Scientist: Our target is a periplasmic heavy metal sensor from Chitinophagaceae. Its site is mostly helical, mixing many charged side chains with some hydrophobic ones.

The target sequence is: MKKIFYILLFTFSLSSVSFAQEDDDPGGKLRDKMIEFIQDRLGLSKAEAQKFQPVFLDYLKDMRNTKQQFKGDKLILQQKIVDLRIRYRDQFKPIIGEKRSNAVFQHERDFVEKAIQERNDRLQNRQQEGRANKKTGLLQ

The starting antibody Fv is: VH: QVQLQESGPGLVKPSQTLSLTCSFSGFSRSSSSYRLGWIRQPSGKGLEWLAYITDTGREYYNPSLKSRLTISKDTSKNQVSLKITSVTAADTAVYFCARSGIFGTIYWGQGTLVTVSS VL: DIQMTQSTSSLSASVGDRVTITCRASQRTNSLVAWYQQKPGKAVKLLIYYSDLLESGVPSRFSGSGSGTDYTLTISSLQQEDFATYFCQQDSSSTFTFGQGTKLEIK

Backbone model:
């Protein structure tokens, strides 16, 4: 229940690799990893992947621009994101077929969730390391 | 604890097939996306990536070696295997099993030396 | 494939020195660059990932920086245990590539 709630809340509100990343341009830095993840989960052939990749890159660019343009109005931003995803789903269909096109954005969300979890696990490990050092007096 | 243990033949004759196995444990597959694979290091030289296999079974190979390499995964045994055909002295190296995640972090095995010699 | 070049193959330094090791990519890597330490007879150790994030258990004297094609590893005050070979690696494509390594030796 809490796990499903976090996924829905995260993907609904402001989910995007370009925004969820800790650096200035997070979508650009994890972009290739996300595309490989999506292609792998969809089982794309080499030929399909070559045609899919540039269209998905355009989608990521448009998503970033949309978030920047409408950041001051959450409801309009949500509307624009849905419209954008529908348009790109229609562009994916001739490349990868309807069934796989319907799954693209779920795999995008899954990648973002996995990336956040890996980042949080690493942050938690360092916090526990620092706490252990302070408790033993190593920092003093 | 993440553990990776390589097993290999130690010595292989030229023209034969080199077979390597890696046993792995101690990491959750549900907590991250990962690749399992092989990296080698000839004595006194740099690191060379050979192959990876993903958690869904997709195989990736170093293009310069692809025709000689086969990677496979046995999830029931927690093992990843690599075969290198038609070996020569140039294949003498320490072979590492490796696991990488989304941020390019690699967990390394201790390595196993394979010598190709008559 | 993206090539990673470490222009310095060997570097001499003394304990307490500030040391900088550089790595250049043949094209942009999206900052998915990692740094590794290797000592003879030891397992390879991850130091820095994502160009500037410190791995758990790595001393704070190690730091990474860079973007685009140019990346650096810095050791702020060299310790005896830091004499080793250091490799950069990129992970922004379907393949990994490693730099040739920079051996850090006692002066």
């Amino acid at each position: 229940m809490k796990k499903i709630f976090y996924i829905l809340l995260f993907t609904f509100s402001l989910s995007s690799v370009s925004f969820a990343q800790e650096d200035d341009d997070p979508g650009g830095k994890l972009r290739d990893k996300m595309i490989e993840f999506i292609q792998d989960r969809l089982g794309l052939s080499k030929a399909e992947a070559q045609k899919f990749q540039p269209v998905f890159l355009d989608y990521l660019k448009d998503m970033r621009n949309t978030k920047q343009q409408f950041k001051g109005d959450k409801l309009i931003l949500q509307q624009k994101i849905v419209d954008l995803r529908i348009r790109y789903r229609d562009q994916f269909k001739p490349i990868i077929g309807e069934k796989r096109s319907n799954a693209v954005f779920q795999h995008e969300r899954d990648f973002v969730e996995k990336a956040i979890q890996e980042r949080n696990d690493r942050l938690q490990n360092r916090q526990q390391e620092g706490r252990a050092n302070k408790k033993t007096g190593l920092l003093q | 604890q993440v553990q990776l243990q390589e097993s290999g033949p130690g010595l292989v004759k030229p023209s034969q097939t080199l077979s390597l196995t890696c046993s792995f444990s101690g990491f959750s597959r549900s907590s991250s996306s990962y690749r399992l694979g092989w990296i080698r290091q000839p004595s006194g030289k740099g690191l060379e990536w050979l192959a990876y296999i993903t958690d869904t079974g997709r195989e990736y190979y170093n293009p310069s070696l692809k025709s000689r390499l086969t990677i496979s995964k046995d999830t029931s045994k927690n093992q990843v295997s690599l075969k290198i055909t038609s070996v020569t002295a140039a294949d003498t190296a320490v072979y590492f099993c490796a696991r990488s995640g989304i941020f390019g972090t690699i967990y390394w095995g201790q390595g196993t030396l394979v010598t190709v010699s008559s | 494939d993206i090539q990673m070049t470490q222009s310095t193959s060997s570097l001499s330094a003394s304990v307490g020195d500030r040391v900088t090791i550089t790595c250049r990519a043949s094209q942009r890597t999206n900052s998915l660059v990692a740094w590794y330490q290797q000592k003879p007879g030891k397992a390879v150790k991850l130091l820095i990932y994502y160009s500037d994030l410190l791995e758990s258990g790595v001393p704070s004297r190690f730091s990474g920086s860079g973007s685009g094609t140019d990346y650096t590893l810095t050791i702020s005050s060299l310790q005896q245990e830091d004499f080793a070979t250091y490799f950069c690696q990129q992970d922004s494509s379907s393949t990994f590539t490693f730099g040739q390594g920079t051996k850090l030796e006692i002066k």

How should I read the trials?

Colleague: Every structure and outcome here is a computed estimate, and none is measured. HC and LC mark the binder's heavy and light chains, each numbered sequentially, and residues without a chain label are the target's.

Scientist: What happens with HC threonine 105 to tryptophan?

Colleague: It is predicted to be helpful and becomes the running best. The threonine's hydrogen bond to Arg122 goes, and tryptophan finds no lasting partner. However, the pose shifts: HC Tyr52 and HC Tyr60 engage Glu36, and the HC Phe103 backbone bonds to Glu118, while some other contacts lapse. The benefit therefore seems indirect.

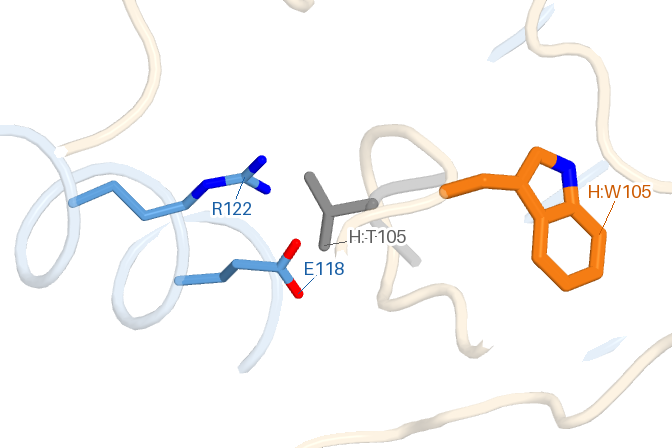
HC threonine 105 to tryptophan beside Glu118 and Arg122, with the old side chain gray, the new one orange and target residues blue. Dashes in these pictures mark polar contacts in a single prediction; the description keeps to bonds found in a majority of the models.

Scientist: What about HC arginine 58 to glycine, LC leucine 32 to phenylalanine and LC serine 56 to phenylalanine?

Colleague: That variant is expected to be a far weaker binder. The arginine forms a salt bridge with Asp40, the leucine rests against Leu30 and Lys33, and the serine hydrogen-bonds to Glu129. With all three replaced, no reliable pose emerges, and this trial cannot apportion the blame.

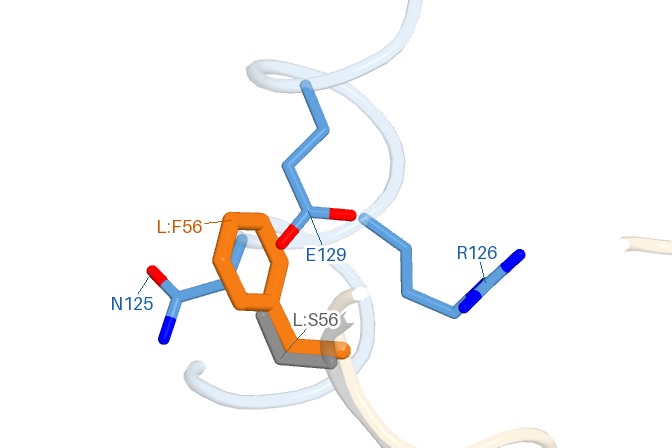
LC serine 56 to phenylalanine, overlaid on the earlier pose near Asn125, Arg126 and Glu129.

Scientist: And LC leucine 32 to phenylalanine alone?

Colleague: It is predicted to be very harmful. Leucine fits against Leu30 and Lys33, whereas the variant cannot be placed with confidence. A rigid aromatic ring may be too bulky for that space.

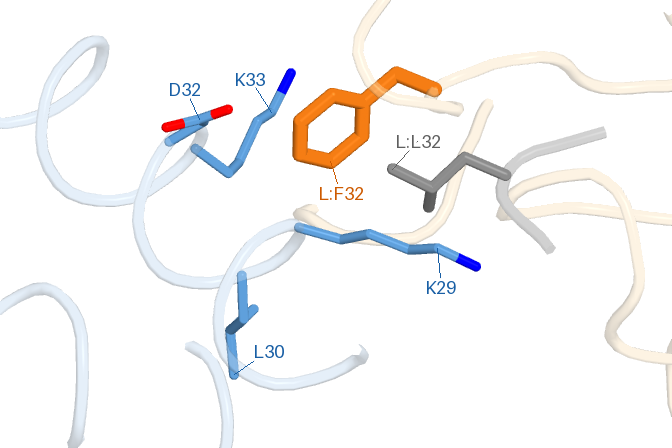
LC leucine 32 to phenylalanine, with Lys29, Leu30, Asp32 and Lys33.

Scientist: How does HC phenylalanine 103 to tryptophan fare?

Colleague: A weaker binder is expected. Phenylalanine nestles among Leu30, Ala115 and Glu118, its backbone bonding to Glu118 and Arg122. Tryptophan keeps Leu30 and the Arg122 bond but trades Ala115 and Glu118 for Lys33 as the pose shifts. The larger ring probably cannot sit the same way.

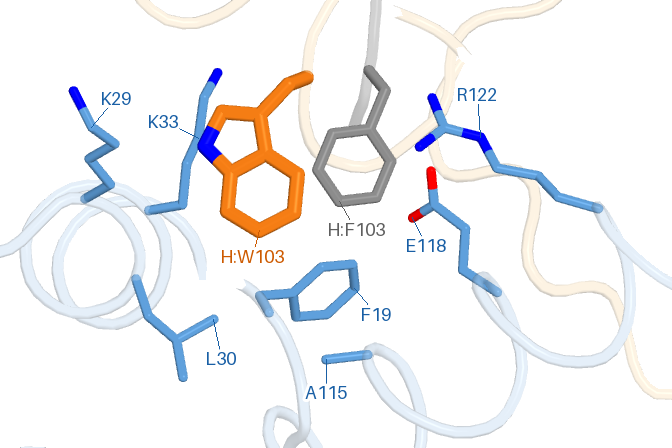
HC phenylalanine 103 to tryptophan among Leu30, Lys33, Ala115, Glu118 and Arg122.

Scientist: What does HC arginine 58 to serine do?

Colleague: This replacement is predicted to be severely harmful. Arginine lies along Asp40, pairs with its charge and hydrogen-bonds to the Leu44 backbone. The variant has no dependable pose, plausibly because serine offers neither the reach nor the charge.

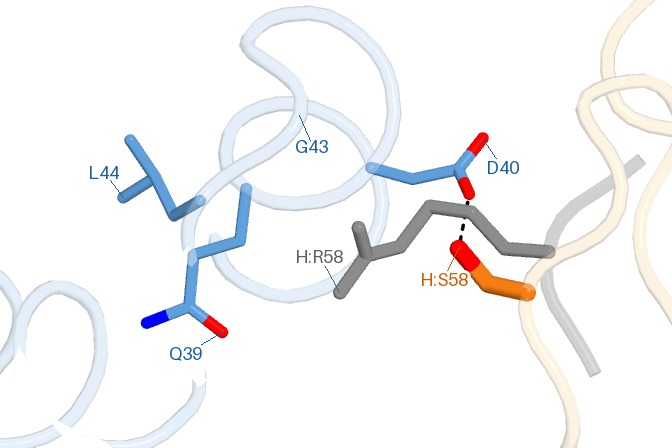
HC arginine 58 to serine near Gln39, Asp40 and Leu44.

Scientist: Suppose we combine HC threonine 56 to lysine, HC isoleucine 102 to histidine and HC phenylalanine 103 to aspartate?

Colleague: Expect a much weaker binder. The threonine hydrogen-bonds to Asp40, while the isoleucine and phenylalanine together cover Leu30, Phe111, Lys114, Ala115 and Glu118. The new arrangement is too uncertain to describe. Burying polar groups there, especially an acid near Glu118, could be costly, though no replacement is isolated.

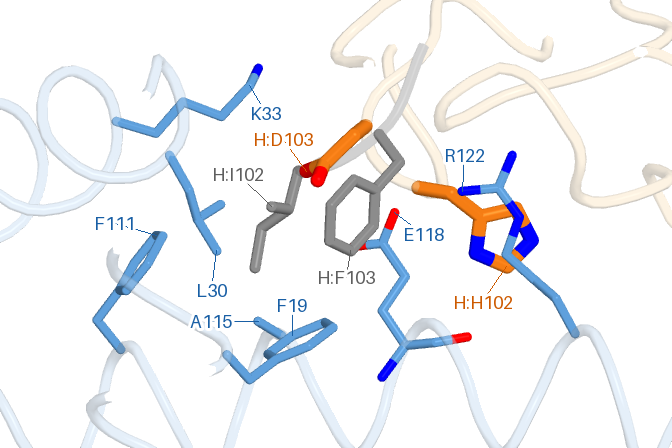
HC isoleucine 102 to histidine and HC phenylalanine 103 to aspartate, overlaid on the earlier pose near Leu30, Phe111, Ala115 and Glu118.

Scientist: What about LC aspartate 91 to glutamine?

Colleague: It is predicted to be very harmful. Aspartate holds Lys33 through a salt bridge and a backbone hydrogen bond. Neutral glutamine cannot supply the charge pairing, which may be why no convincing pose appears.

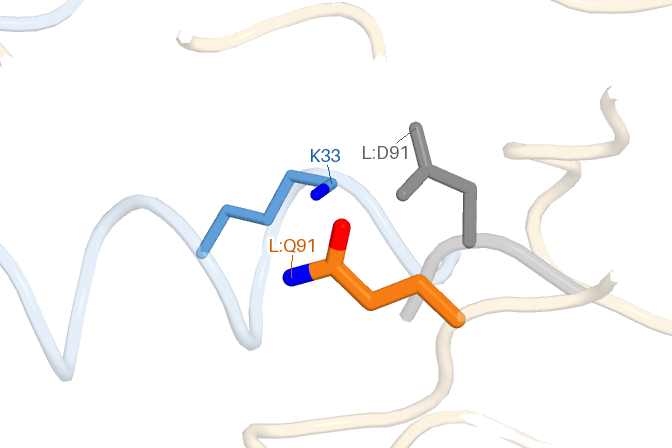
LC aspartate 91 to glutamine, overlaid on the earlier pose beside Lys33.

Scientist: And LC glutamate 55 to aspartate?

Colleague: This is expected to be a weaker binder. The salt bridge to Arg122 survives, but backbone hydrogen bonds with Arg126 disappear both here and at LC Val58. Charge alone seems insufficient, and glutamate's extra length may let this stretch meet both arginines.

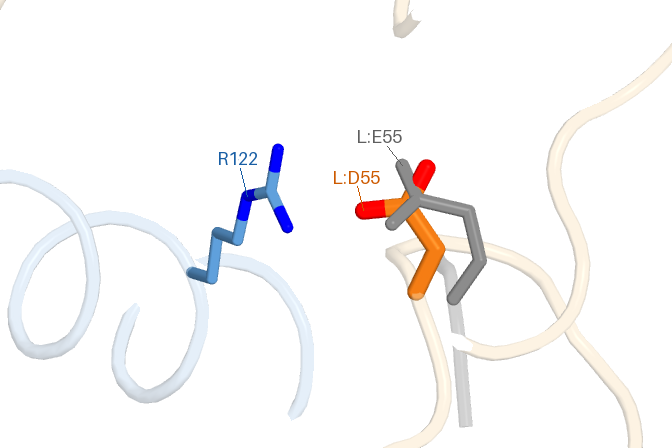
LC glutamate 55 to aspartate beside Arg122.

Scientist: What comes of HC serine 32 to phenylalanine, LC threonine 29 to isoleucine and LC leucine 32 to tyrosine?

Colleague: Together they are predicted to be harmful. HC position 32 only grazes the target, and LC position 29 stays unengaged. The tyrosine keeps Lys33 but exchanges Leu30 for a hydrogen bond to Asp32. In the shifted pose, HC Tyr52 and HC Tyr60 lose their Glu36 contacts, which may outweigh the gains.

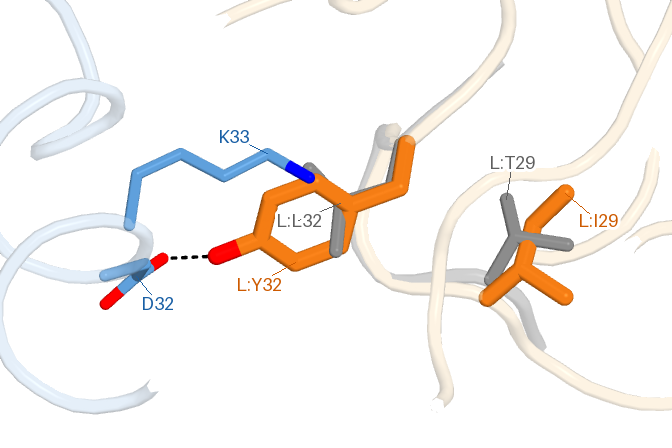
LC leucine 32 to tyrosine and LC threonine 29 to isoleucine, with Asp32, Lys33 and the old binder overlaid on the new pose.

Scientist: How about HC aspartate 55 to glutamate, LC leucine 54 to aspartate and LC serine 56 to aspartate?

Colleague: The prediction is a weaker binder. HC Glu55 preserves the salt bridge to Arg41. The LC aspartates give up leucine's packing against Arg126 and serine's bond to Glu129 for glancing contacts, and LC Tyr49 leaves Arg122 as the pose moves. Nearby arginines apparently do not guarantee that added acids find partners.

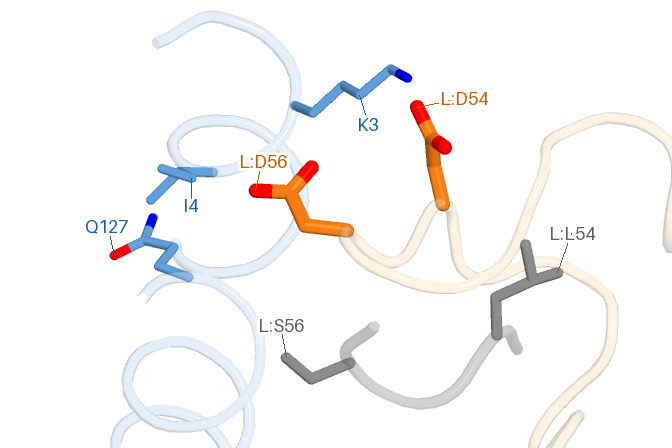
LC leucine 54 to aspartate and LC serine 56 to aspartate, with Lys3, Ile4, Gln127 and the old binder overlaid on the new pose.

Scientist: What follows from HC serine 33 to glycine, HC phenylalanine 103 to leucine and LC leucine 53 to lysine?

Colleague: The set is predicted to be harmful. Glycine loosens serine's contact with Phe37, and lysine abandons leucine's contact with Arg119, perhaps through charge repulsion. HC Leu103 retains the ring's packing partners and adds Arg119, but drops the backbone bond to Arg122. The pose also shifts, leaving the cause unresolved.

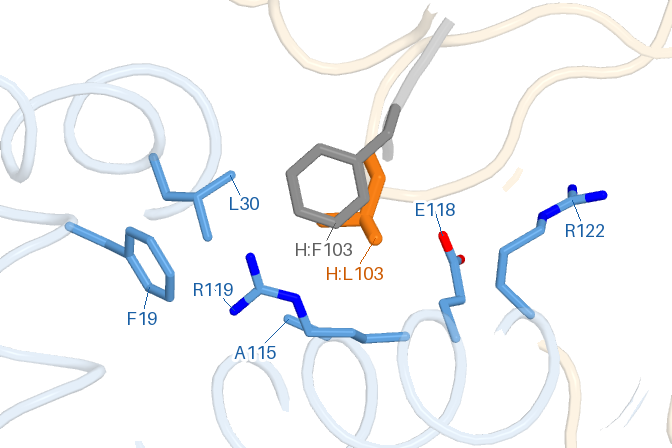
HC phenylalanine 103 to leucine among Leu30, Ala115, Glu118, Arg119 and Arg122.

Scientist: What does HC glycine 101 to aspartate give?

Colleague: A far weaker binder is expected. Glycine just brushes Glu118, and the variant yields no trustworthy pose. Aspartate might repel Glu118, or the loop might need glycine's backbone freedom.

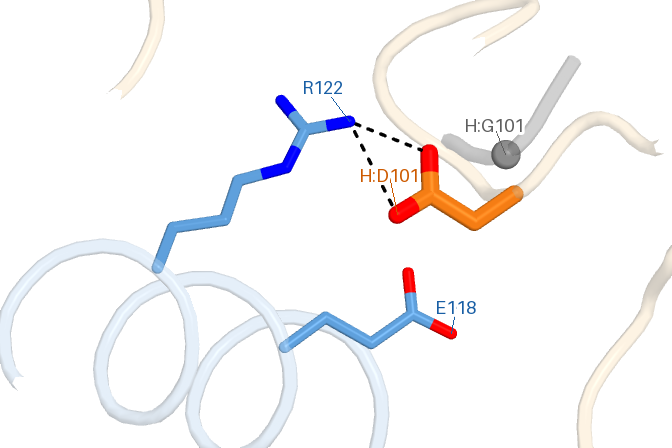
HC glycine 101 to aspartate near Glu118 and Arg122.

Scientist: And HC aspartate 55 to methionine, LC threonine 29 to glutamine and LC tyrosine 50 to asparagine?

Colleague: This is expected to be a much stronger binder, and it becomes the running best, retaining HC Trp105. Methionine loses aspartate's salt bridge to Arg41 but removes a negative charge close to Asp40. LC position 29 remains unengaged, and asparagine skims Arg119 where tyrosine has no stable contact. HC Tyr52 gains packing against Glu36, while some contacts with Phe37, Lys33 and Glu129 lapse. Relieved repulsion is plausible, but the contacts hardly explain so large a gain, and no single replacement can be credited.

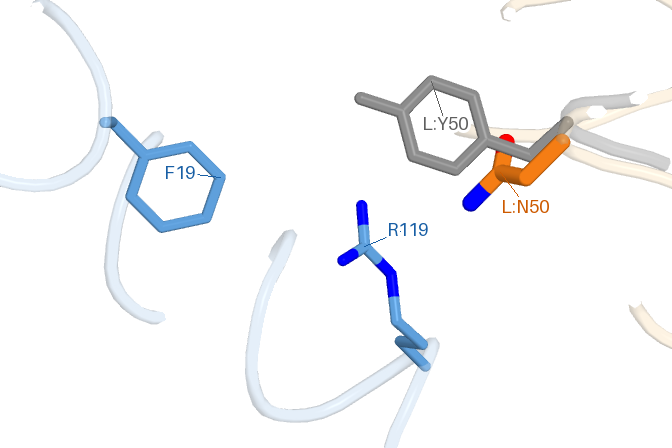
LC tyrosine 50 to asparagine, with Phe19 and Arg119.

Scientist: From there, what about HC arginine 58 to histidine, LC tyrosine 49 to phenylalanine and LC serine 93 to glycine?

Colleague: They are predicted to be very harmful. Histidine hydrogen-bonds to Asp40 but lacks arginine's contacts with Gln39 and the Leu44 backbone. Phenylalanine still lies against Arg122, and LC position 93 stays marginal. The shorter reach at HC position 58 is a likely contributor, given the earlier serine result.

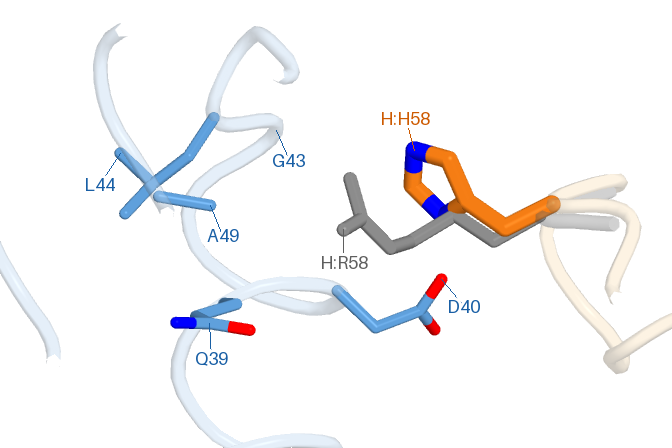
HC arginine 58 to histidine near Gln39, Asp40 and Leu44.

Scientist: How do HC isoleucine 106 to glutamine, LC serine 31 to glutamine and LC leucine 32 to methionine fare?

Colleague: The result is expected to be a weaker binder. HC Gln106 still meets Arg122, and LC Met32 still meets Lys29 and Leu30. LC position 31 loses a faint touch on Lys29, and HC Ile102 loses packing against Glu118. These modest differences offer no clear explanation.

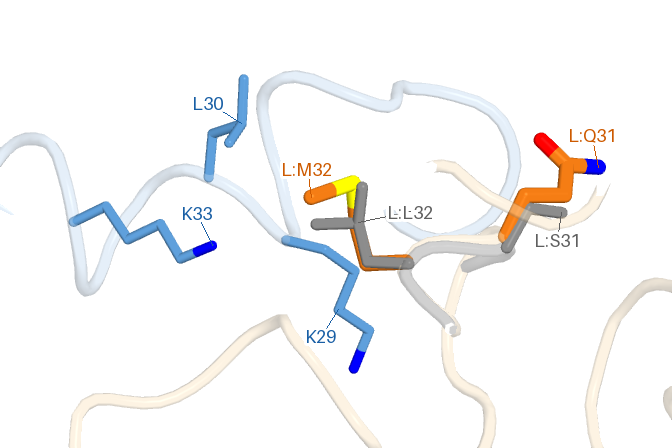
LC leucine 32 to methionine and LC serine 31 to glutamine, with Lys29, Leu30 and Lys33.

Scientist: What happens with LC leucine 32 to alanine?

Colleague: It is predicted to be severely harmful. Leucine presses against Lys29 and Leu30, while alanine scarcely reaches Lys29. Since phenylalanine also fares badly, this spot seems to need a particular size and shape.

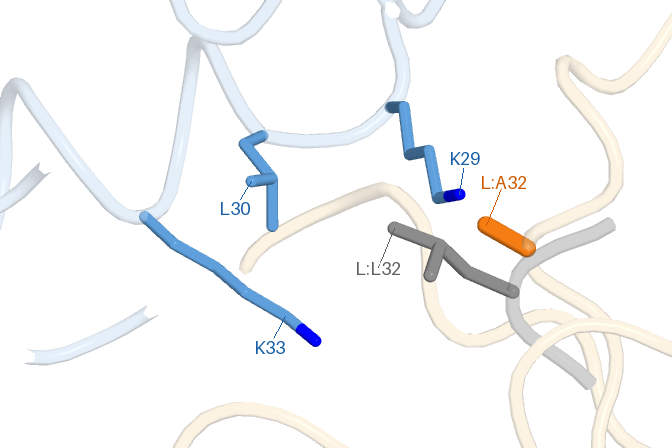
LC leucine 32 to alanine, with Lys29, Leu30 and Lys33.

Scientist: Which design is best overall?

Colleague: The one combining HC threonine 105 to tryptophan, HC aspartate 55 to methionine, LC threonine 29 to glutamine and LC tyrosine 50 to asparagine. It is expected to be a far stronger binder than the start, with moderate confidence in its modelled interface.

Its sequence is: VH: QVQLQESGPGLVKPSQTLSLTCSFSGFSRSSSSYRLGWIRQPSGKGLEWLAYITMTGREYYNPSLKSRLTISKDTSKNQVSLKITSVTAADTAVYFCARSGIFGWIYWGQGTLVTVSS VL: DIQMTQSTSSLSASVGDRVTITCRASQRQNSLVAWYQQKPGKAVKLLIYNSDLLESGVPSRFSGSGSGTDYTLTISSLQQEDFATYFCQQDSSSTFTFGQGTKLEIK

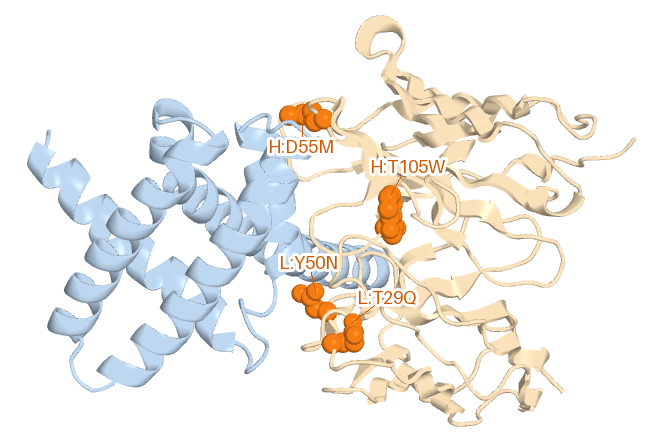
The whole final complex, with the target pale blue, the binder pale orange and side chains that differ from the start as orange spheres.

Scientist: So what does this target want from a binder?

Colleague: The predictions favor a closely fitted hydrophobic center: HC Ile102 and HC Phe103 over Leu30, Phe111 and Ala115, with the medium-sized LC Leu32 against Lys29 and Leu30. Around it they favor well-placed charges: a long arginine at HC position 58 for Asp40 and the Leu44 backbone, LC Asp91 for Lys33, and LC Glu55 for Arg122 and Arg126. Tryptophan at HC position 105 appears to help indirectly, while a neutral HC position 55 is supported only alongside LC Gln29 and LC Asn50.

They disfavor swapping LC Leu32 for a ring or a tiny side chain, enlarging HC Phe103, shortening HC Arg58 or LC Glu55, neutralizing LC Asp91, and putting an acid in the HC loop that faces Glu118.